Side-chain edits to a minibinder for a plant Rubisco LSMT substrate-binding domain-containing protein

The starting design is a 68-residue minibinder that lays three helices and a short strand against a mostly helical target, a Rubisco LSMT substrate-binding domain-containing protein from flowering plants (Mesangiospermae), possibly just one domain of it. Every structure and binding outcome here is computed, and none is measured.

Target sequence: MKLELLSRHCTPTITDDMGFTSAENSFTLKEVRSAHGKGRGIPQSCRAYARVLCSKSPQEINDFAKEAAENDGRLARGPLRDTCREIEAHQFLLLRITELIYFYDASLKMSLDTVNKNASRHQMAYNVLRGELRVLKSAAAWLETYCKKLLNAS

Starting binder sequence: MTLRELLAAYKRVQIEYIASGGKGREELVKKFKELLEKIFEYLDNSPESDEEIEKIIDEFRDIKIILR

A model of the two together, with the target as the first chain:
């Protein structure tokens, strides 16, 4: 339902006006060093786009466009005033990252069971794949903590 | 296939999984596993040095997500 509603209201023209293009819908994650920190590792543009995707009406999207125009075309202002909506945006990110964690866990388990772990080159590849999984898990942990903080700050 | 081509294919499966919203999850996991097996077979037989291998693998280290 949430994604279907967003697709009704988030057309390519509207997202272009906010400075989001197809190329900008791909976001690189880095390891989040602390669950209680500022979420360094999750790009601010990624969080901003999630806020836009969780809009419930064309008017909310238009308000984002006005804010972006006043902020050099960026949504770098920080949390939404509507705490429920801020939680929804970050739960959406958490869902997408959790799906990818599941994909990696399922794939890596089967691969590790069938590979000769004695070869040093195999260990290089495993270390990279495990590092990618660690990055995903660190982002998920931060998002869970952030959403809990917002729920508790009432 | 070169190591770069195998790694690029592995990244494409990852992106396809995210874009599908988990649709075809089992099929994509199987394809991902097959690509990993090919990558490890390449590493067993490759004439490149360990340094060359590490540099190529590092080009693909970043995790990207797509939101739609």

The binder's first helix meets the target's Leu100, Phe103, Tyr104 and Glu132. Its second runs from the target's Tyr102 to His122, and its third passes Arg121, Met124 and Val128. Near the binder's C-terminus, its strand pairs with the target's strand at Phe27 to Leu29, leading to binder Leu67, which sits among hydrophobic side chains.

Each trial edits the reference, meaning the best design so far, and is compared with it. Edited positions always belong to the binder.

Trial 1. How is K11H/R25W predicted to fare against the target, compared with the reference?

Result: It fares worse. In the first helix, Lys11 forms a salt bridge with the target's Glu132, whereas histidine, usually uncharged, offers a hydrogen bond and packing. In the second helix, Arg25 lies against the target's Tyr102, while tryptophan meets Ala106 instead. Binder Ile18 also loses its backbone hydrogen bond to target Arg96. Giving up the charge pair may matter, but neither edit is tested alone.

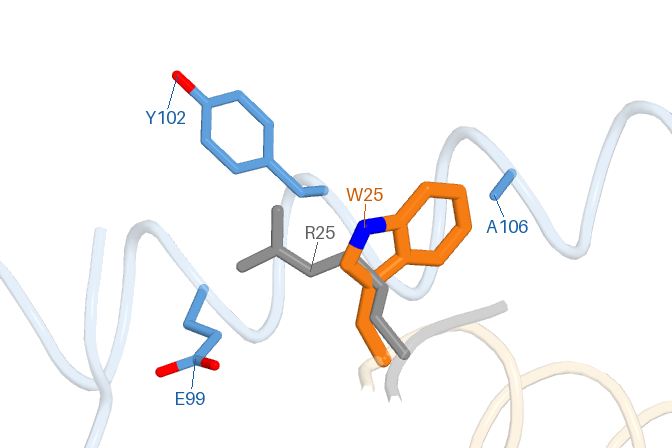
R25W near Glu99, Tyr102 and Ala106, with the old side chain gray, the new one orange and the target's residues blue. Here and below, any dashes link polar atoms that lie close in one sampled model; a bond that most other predictions lack is treated as absent in the text.

Trial 2. How does L36M/L67V stack up against the reference on predicted binding?

Result: Behind it. Leu36, in the second helix, touches the target's Leu129, and Leu67 nestles among the target's Phe27, Tyr49, Phe92 and Leu93. The variant cannot be placed reliably, so its contacts are unknown. Valine may be too short for that hydrophobic pocket, though the more flexible methionine could also contribute.

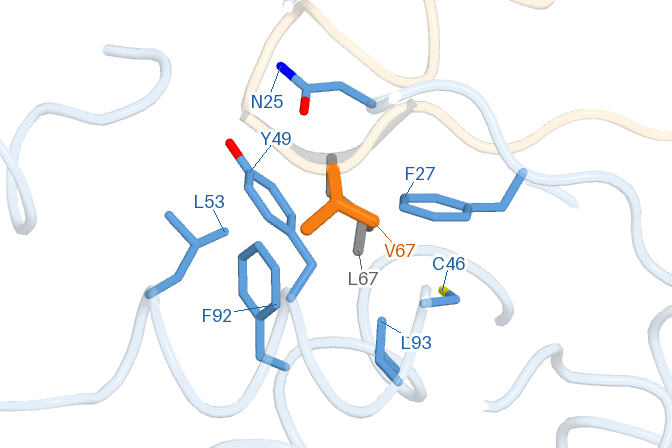
L67V with target Phe27, Tyr49, Phe92 and Leu93.

Trial 3. Should L43Y/L67W be expected to bind worse than the reference?

Result: Yes, far worse. Leu43, in the second helix, rests against the target's Arg121. Both edits replace leucine with a larger aromatic group, and again no trustworthy arrangement emerges. Crowding, perhaps in the pocket around binder position 67, is plausible but remains a guess.

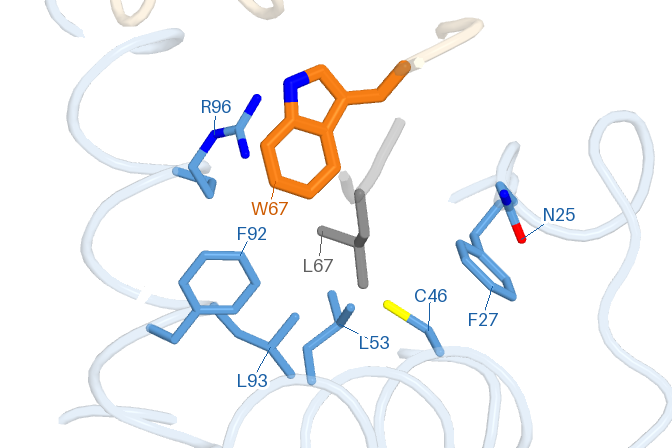
L67W, laid onto the earlier design's pose, with target Phe27, Phe92 and Leu93.

Trial 4. Does K33H/I57L reduce the binder's predicted affinity?

Result: No, it raises it, and this variant becomes the reference. His33 keeps the second helix's contact with target Met110. In the third helix, Ile57 touches the target's Val128, while leucine meets Met124. Leucine generally suits helices better than isoleucine and may fit this surface more comfortably, but the gain belongs to the pair.

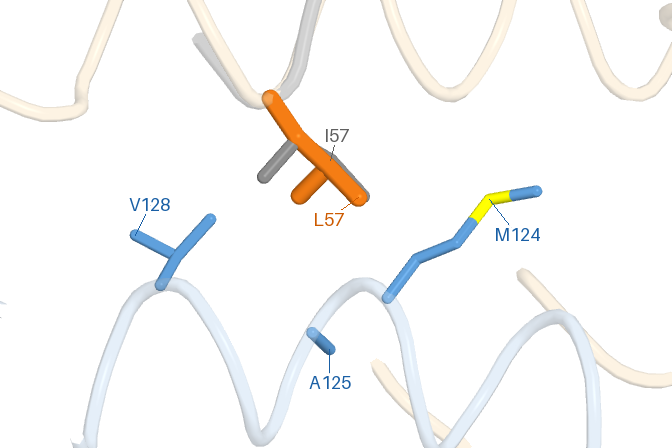
I57L with target Met124, Ala125 and Val128.

Trial 5. What is the predicted effect of K11N/D44H on complex formation?

Result: It is strongly disfavoured. The short, neutral Asn11 gives up the salt bridge to target Glu132 and finds no lasting partner. In the second helix, Asp44 hydrogen-bonds to the target's His122, whereas histidine simply leans on Lys117. Losing polar links at separate sites probably explains the drop, in unknown shares.

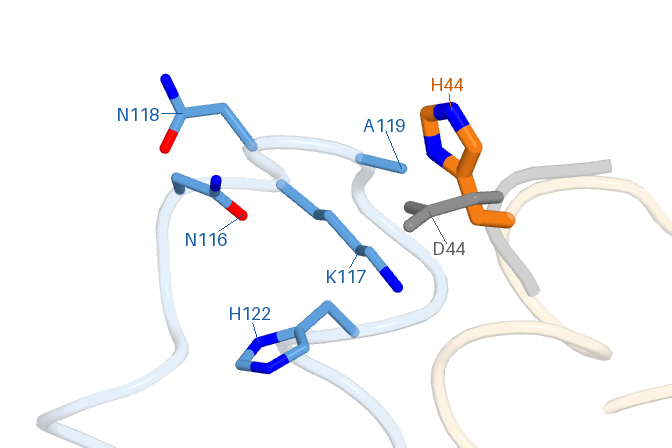
D44H with target Lys117, Asn118 and His122.

Trial 6. Is Q14A predicted to be affinity-enhancing, affinity-reducing or affinity-neutral?

Result: Affinity-neutral, so the reference stays. Gln14, in the first helix, lies against the target's Tyr104 and hydrogen-bonds to it. Alanine only grazes that area, and binder Tyr10 loses its own bond to the same tyrosine. These bonds seem dispensable, or are offset as binder His33 and Asp44 gain contact with target Ser111 and His122.

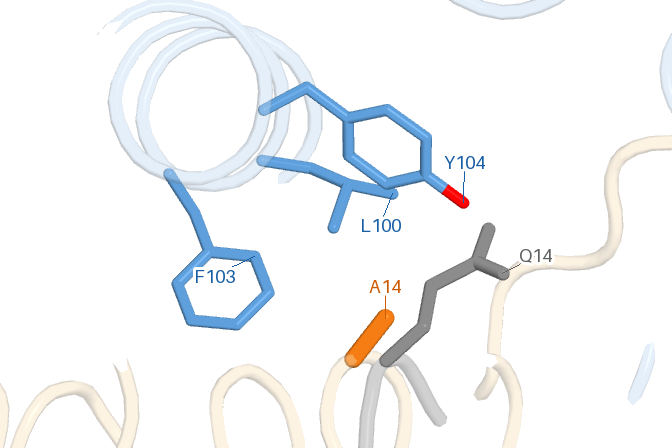
Q14A with target Leu100, Phe103 and Tyr104.

Trial 7. Compared with the reference, how does I65L fare in the prediction?

Result: About equally, and it is not kept. In the strand, both residues make backbone hydrogen bonding to target Phe27 and touch Leu29. Leucine also reaches the target's Arg96 and Ile97, while binder Tyr17 loses touch with target Leu100. The wider reach brings no net benefit.

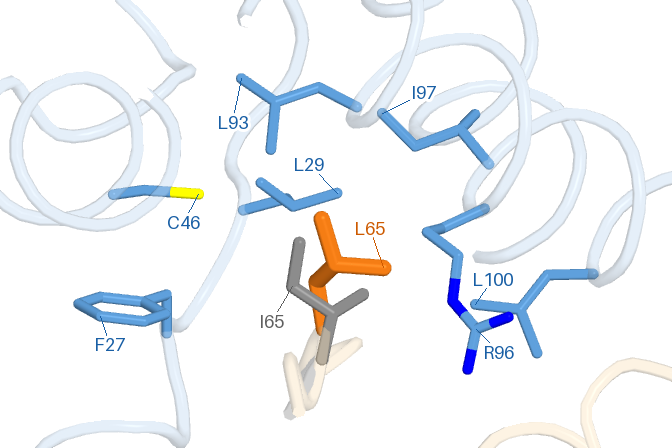
I65L with target Phe27, Leu29, Arg96 and Ile97.

Trial 8. Where does R61V stand against the reference on modelled binding?

Result: Behind it. Arg61, in the loop before the strand, only brushes the target's Asn127, Val128 and Glu132. Valine settles against Val128, but binder Tyr17 loses target Glu99 and Leu100, and binder Phe40 loses Tyr126. With contacts also gained elsewhere, the cause is unclear. The removed positive charge may have complemented the nearby glutamate.

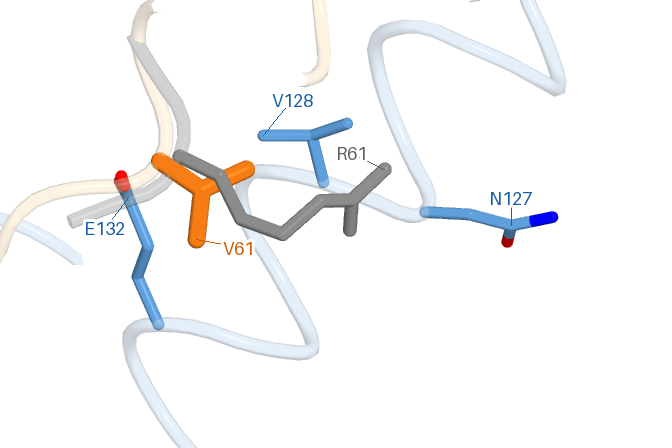
R61V with target Asn127, Val128 and Glu132.

Trial 9. Would I63V/I66V be expected to bind worse than the reference?

Result: No, it should bind better, and it becomes the reference. Val63 keeps isoleucine's backbone pairing with target Leu29 and its contacts with Leu29, Glu132, Val135 and Leu136. Val66 stays against the target's Ser26 but leaves Asn25. Both edits trim the strand's side chains while preserving the beta branching that strands favor. That may ease the fit, although the contacts show no clear cause.

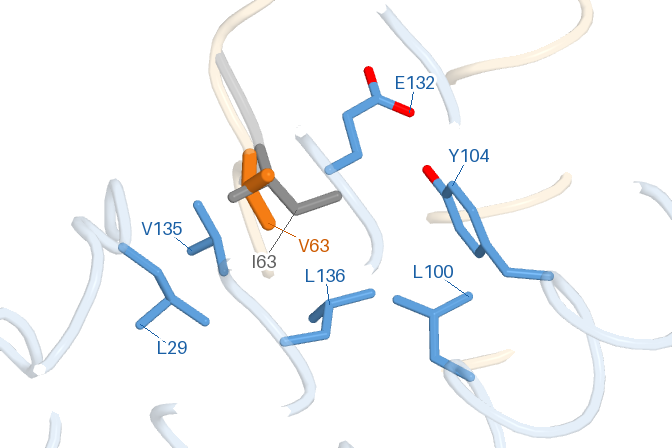
I63V with target Leu29, Glu132, Val135 and Leu136.

Trial 10. Does I65M lower the computed affinity?

Result: Yes, it lowers it. Methionine preserves the pairing with target Phe27 and the contact with Leu29, and extends to Ile97, but neighbouring binder Lys64 comes away from target Thr28. A flexible, unbranched side chain may steady this strand less well than isoleucine.

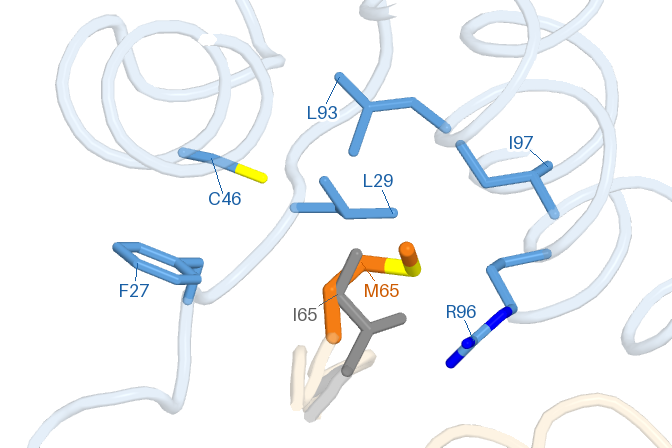
I65M with target Phe27, Leu29 and Ile97.

Trial 11. What does the prediction say of F40I/I53F and complex formation?

Result: It is strongly disfavoured. Phe40, in the second helix, covers the target's Ser111, His122 and Ala125, while isoleucine holds His122 and shifts to Tyr126. In the third helix, Phe53 presses on target Arg121 and Met124, which Ile53 only skims, and binder Leu57 loses target Ala125. Moving aromatic bulk between these positions may disturb how the helices sit.

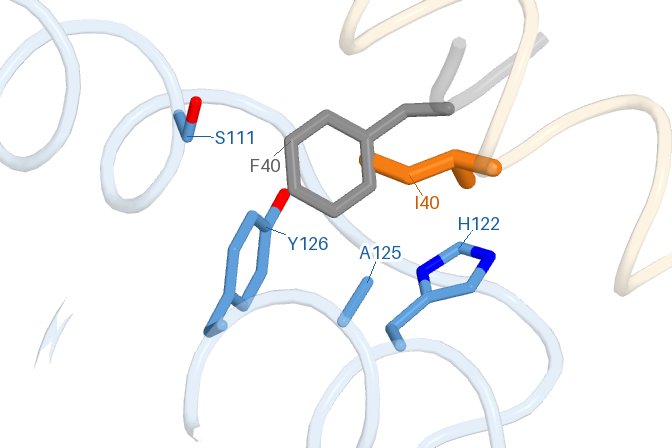
F40I with target Ser111, His122, Ala125 and Tyr126.

Trial 12. Which prediction fits I53Q/E54R: affinity-enhancing, affinity-reducing or affinity-neutral?

Result: Affinity-reducing, by a large margin. Both third-helix positions begin with only glancing contact. Gln53 now hydrogen-bonds to the target's Arg121 and Arg54 lies against Met124, which binder Asp50 no longer touches. The new contacts do not account for the drop. Possible costs are the loss of a hydrophobic side chain and a charge reversal near the target's positive Arg121.

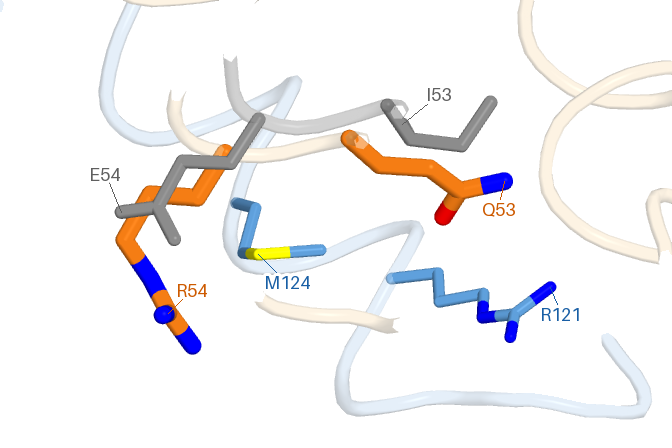
I53Q/E54R with target Arg121 and Met124.

Trial 13. How well is Y17F predicted to fare compared with the reference?

Result: It fares better and becomes the reference. This first-helix ring lies against the target's Glu99, Leu100 and Phe103 both before and after. Since the edit stands alone, removing the hydroxyl earns the credit. The contact partners give no reason, but a partly hydrophobic patch may prefer a ring with no polar group to strip of water.

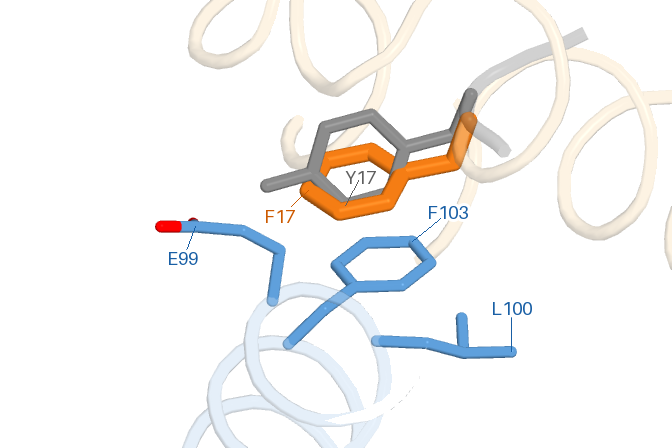
Y17F with target Glu99, Leu100 and Phe103.

Trial 14. How does F40I/R68N measure up to the reference on predicted binding?

Result: Far behind it. Ile40 touches the target's Val115 and His122 but lacks phenylalanine's contact with Ala125 and its backbone hydrogen bond to His122. At the C-terminus, Arg68 has a backbone hydrogen bond to target Arg96, while asparagine makes only faint contacts. F40I also appears in the large drop of trial 11, which casts suspicion on it without isolating it.

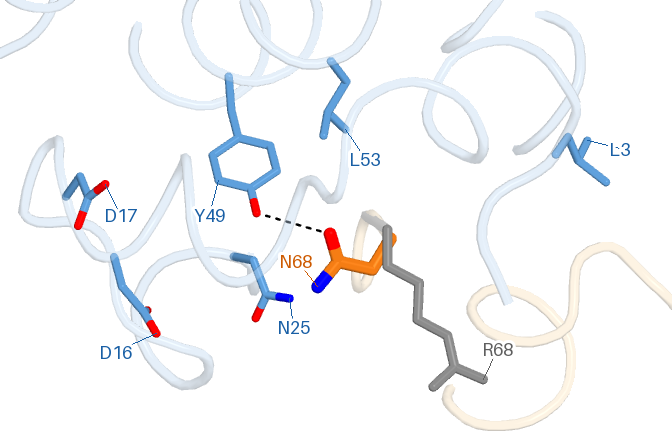
R68N with target Asn25, Tyr49 and Leu53.

Trial 15. Is I18Q/I53L expected to bind worse than the reference?

Result: No, about the same, and it is not kept. Gln18, in the first helix, retains the contact with target Leu100 and the backbone hydrogen bond to Arg96, which needs no particular side chain. Leu53 meets the target's Arg121 as isoleucine does. Similar bulk seems to serve at both sites, and gains and losses elsewhere may cancel.

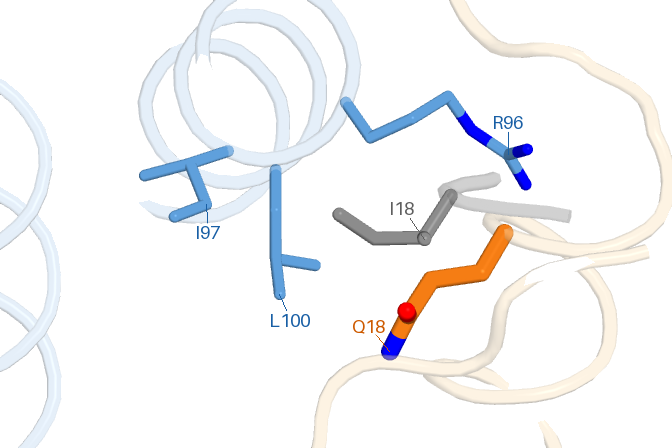
I18Q with target Arg96, Ile97 and Leu100.

Trial 16. Does K64R/I65L reduce the modelled affinity?

Result: Yes, it reduces it. Arg64 hydrogen-bonds to the target's Ser26, which lysine only grazes. Leu65 keeps its backbone pairing but trades side-chain contact with target Phe27 for Ile97. Binder Phe17, Ile18 and Asp62 lose their links to target Leu100, Arg96 and Lys30, respectively, and these losses may outweigh the new bond.

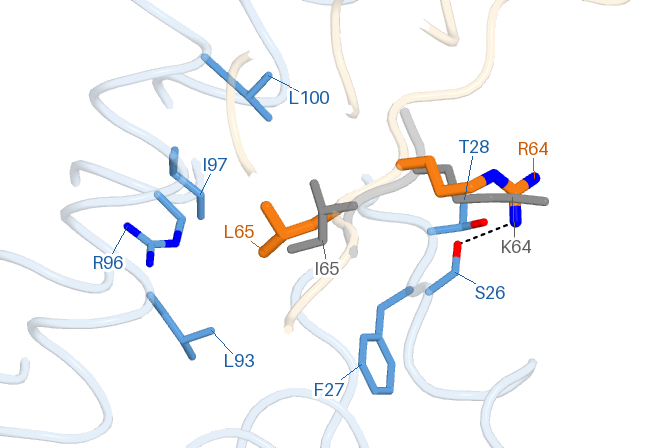
K64R/I65L with target Ser26, Phe27, Thr28 and Ile97.

Trial 17. How is D44E/R68N predicted to affect complex formation?

Result: It is strongly disfavoured. Asp44 lies against the target's Lys117 and hydrogen-bonds to His122 and the backbone of Asn118. Glutamate has the same charge but hardly engages the site. Asn68 keeps the backbone bond to target Arg96 this time, though binder Ile18 loses its own. Aspartate's shorter reach thus looks important, but R68N may share the cost.

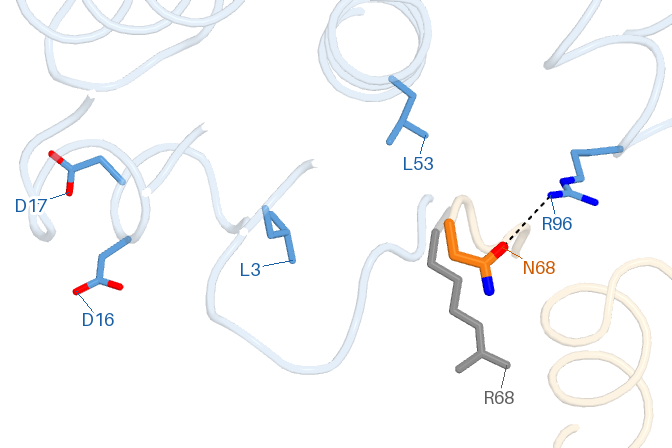
R68N with target Leu3, Leu53 and Arg96.

Trial 18. On the current reference, is I65L predicted to be affinity-enhancing, affinity-reducing or affinity-neutral?

Result: Affinity-reducing. Leucine again reaches the target's Arg96 and Ile97, but gives up side-chain contact with Phe27. Binder Tyr10, Phe17 and Ile18 lose links to target Glu132, Leu100 and Arg96, respectively, suggesting a nudge to the first helix. The same edit is neutral in trial 7, before Val63, Val66 and Phe17 arrive, so its cost appears to depend on its surroundings. It could also explain trial 16 without K64R.

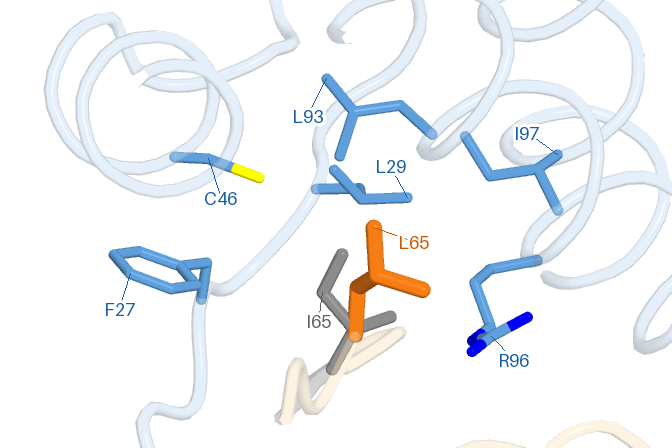
I65L with target Phe27, Leu29, Arg96 and Ile97.

Trial 19. How does S46L/L67Q fare against the reference in the prediction?

Result: It fares far worse. Leu46, in the loop after the second helix, keeps serine's backbone hydrogen bond to target Arg121. Gln67 loses leucine's backbone bonds to the target's Asn25 and its contacts with Phe27, Tyr49, Phe92 and Leu93. A polar amide poorly suited to that hydrophobic pocket is the likelier cause, although the edits are not separated.

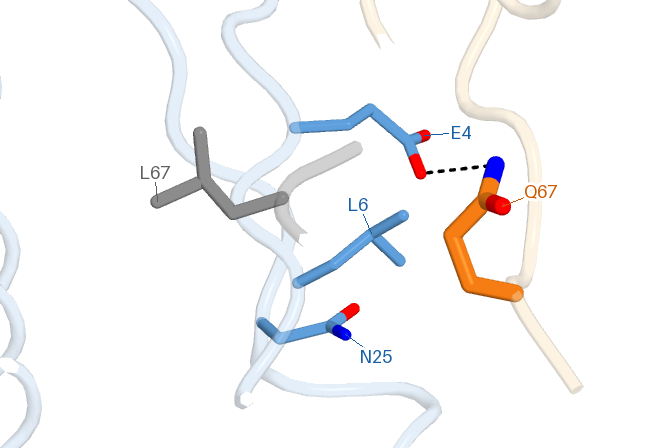
L67Q, with the old binder laid onto the new pose, near target Glu4, Leu6 and Asn25.

The best design overall comes from trial 13 and carries Y17F/K33H/I57L/I63V/I66V. It is predicted to bind far better than the start, with a confidently modelled interface.

Final binder sequence: MTLRELLAAYKRVQIEFIASGGKGREELVKKFHELLEKIFEYLDNSPESDEEIEKILDEFRDVKIVLR

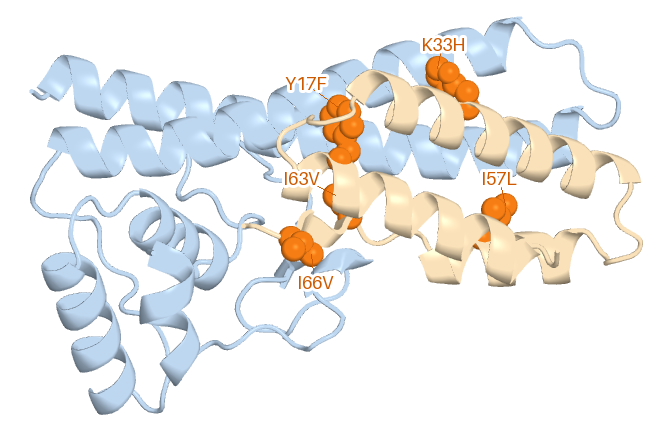
The whole final complex, with the target pale blue, the binder pale orange and side chains that differ from the start as orange spheres.

Against this target, the predictions favor a paired strand with modest hydrophobic side chains. That means valines at binder positions 63 and 66, supported as a pair, isoleucine at 65 rather than methionine or leucine, and leucine at 67 in the target's Phe27, Tyr49, Phe92 and Leu93 pocket. Smaller, larger and polar replacements at 67 all fare worse, though each comes with another edit.

Along the binder's helices, the predictions favor phenylalanine over tyrosine at 17, beside the target's Leu100 and Phe103, and His33 together with Leu57. With less certainty, since the evidence comes from paired edits, they favor Lys11 opposite target Glu132, the ring of Phe40 over target His122 and Ala125, the short Asp44 beside target Asn118 and His122, and an aliphatic residue at 53. Binder Arg61 is preferred to valine, and Arg68 is safest left alone, while positions 14 and 18 tolerate the changes tried. The things to avoid are giving up these polar links, changing the size or polarity of the residue in the hydrophobic pocket, and adding a local contact at the expense of the fit elsewhere.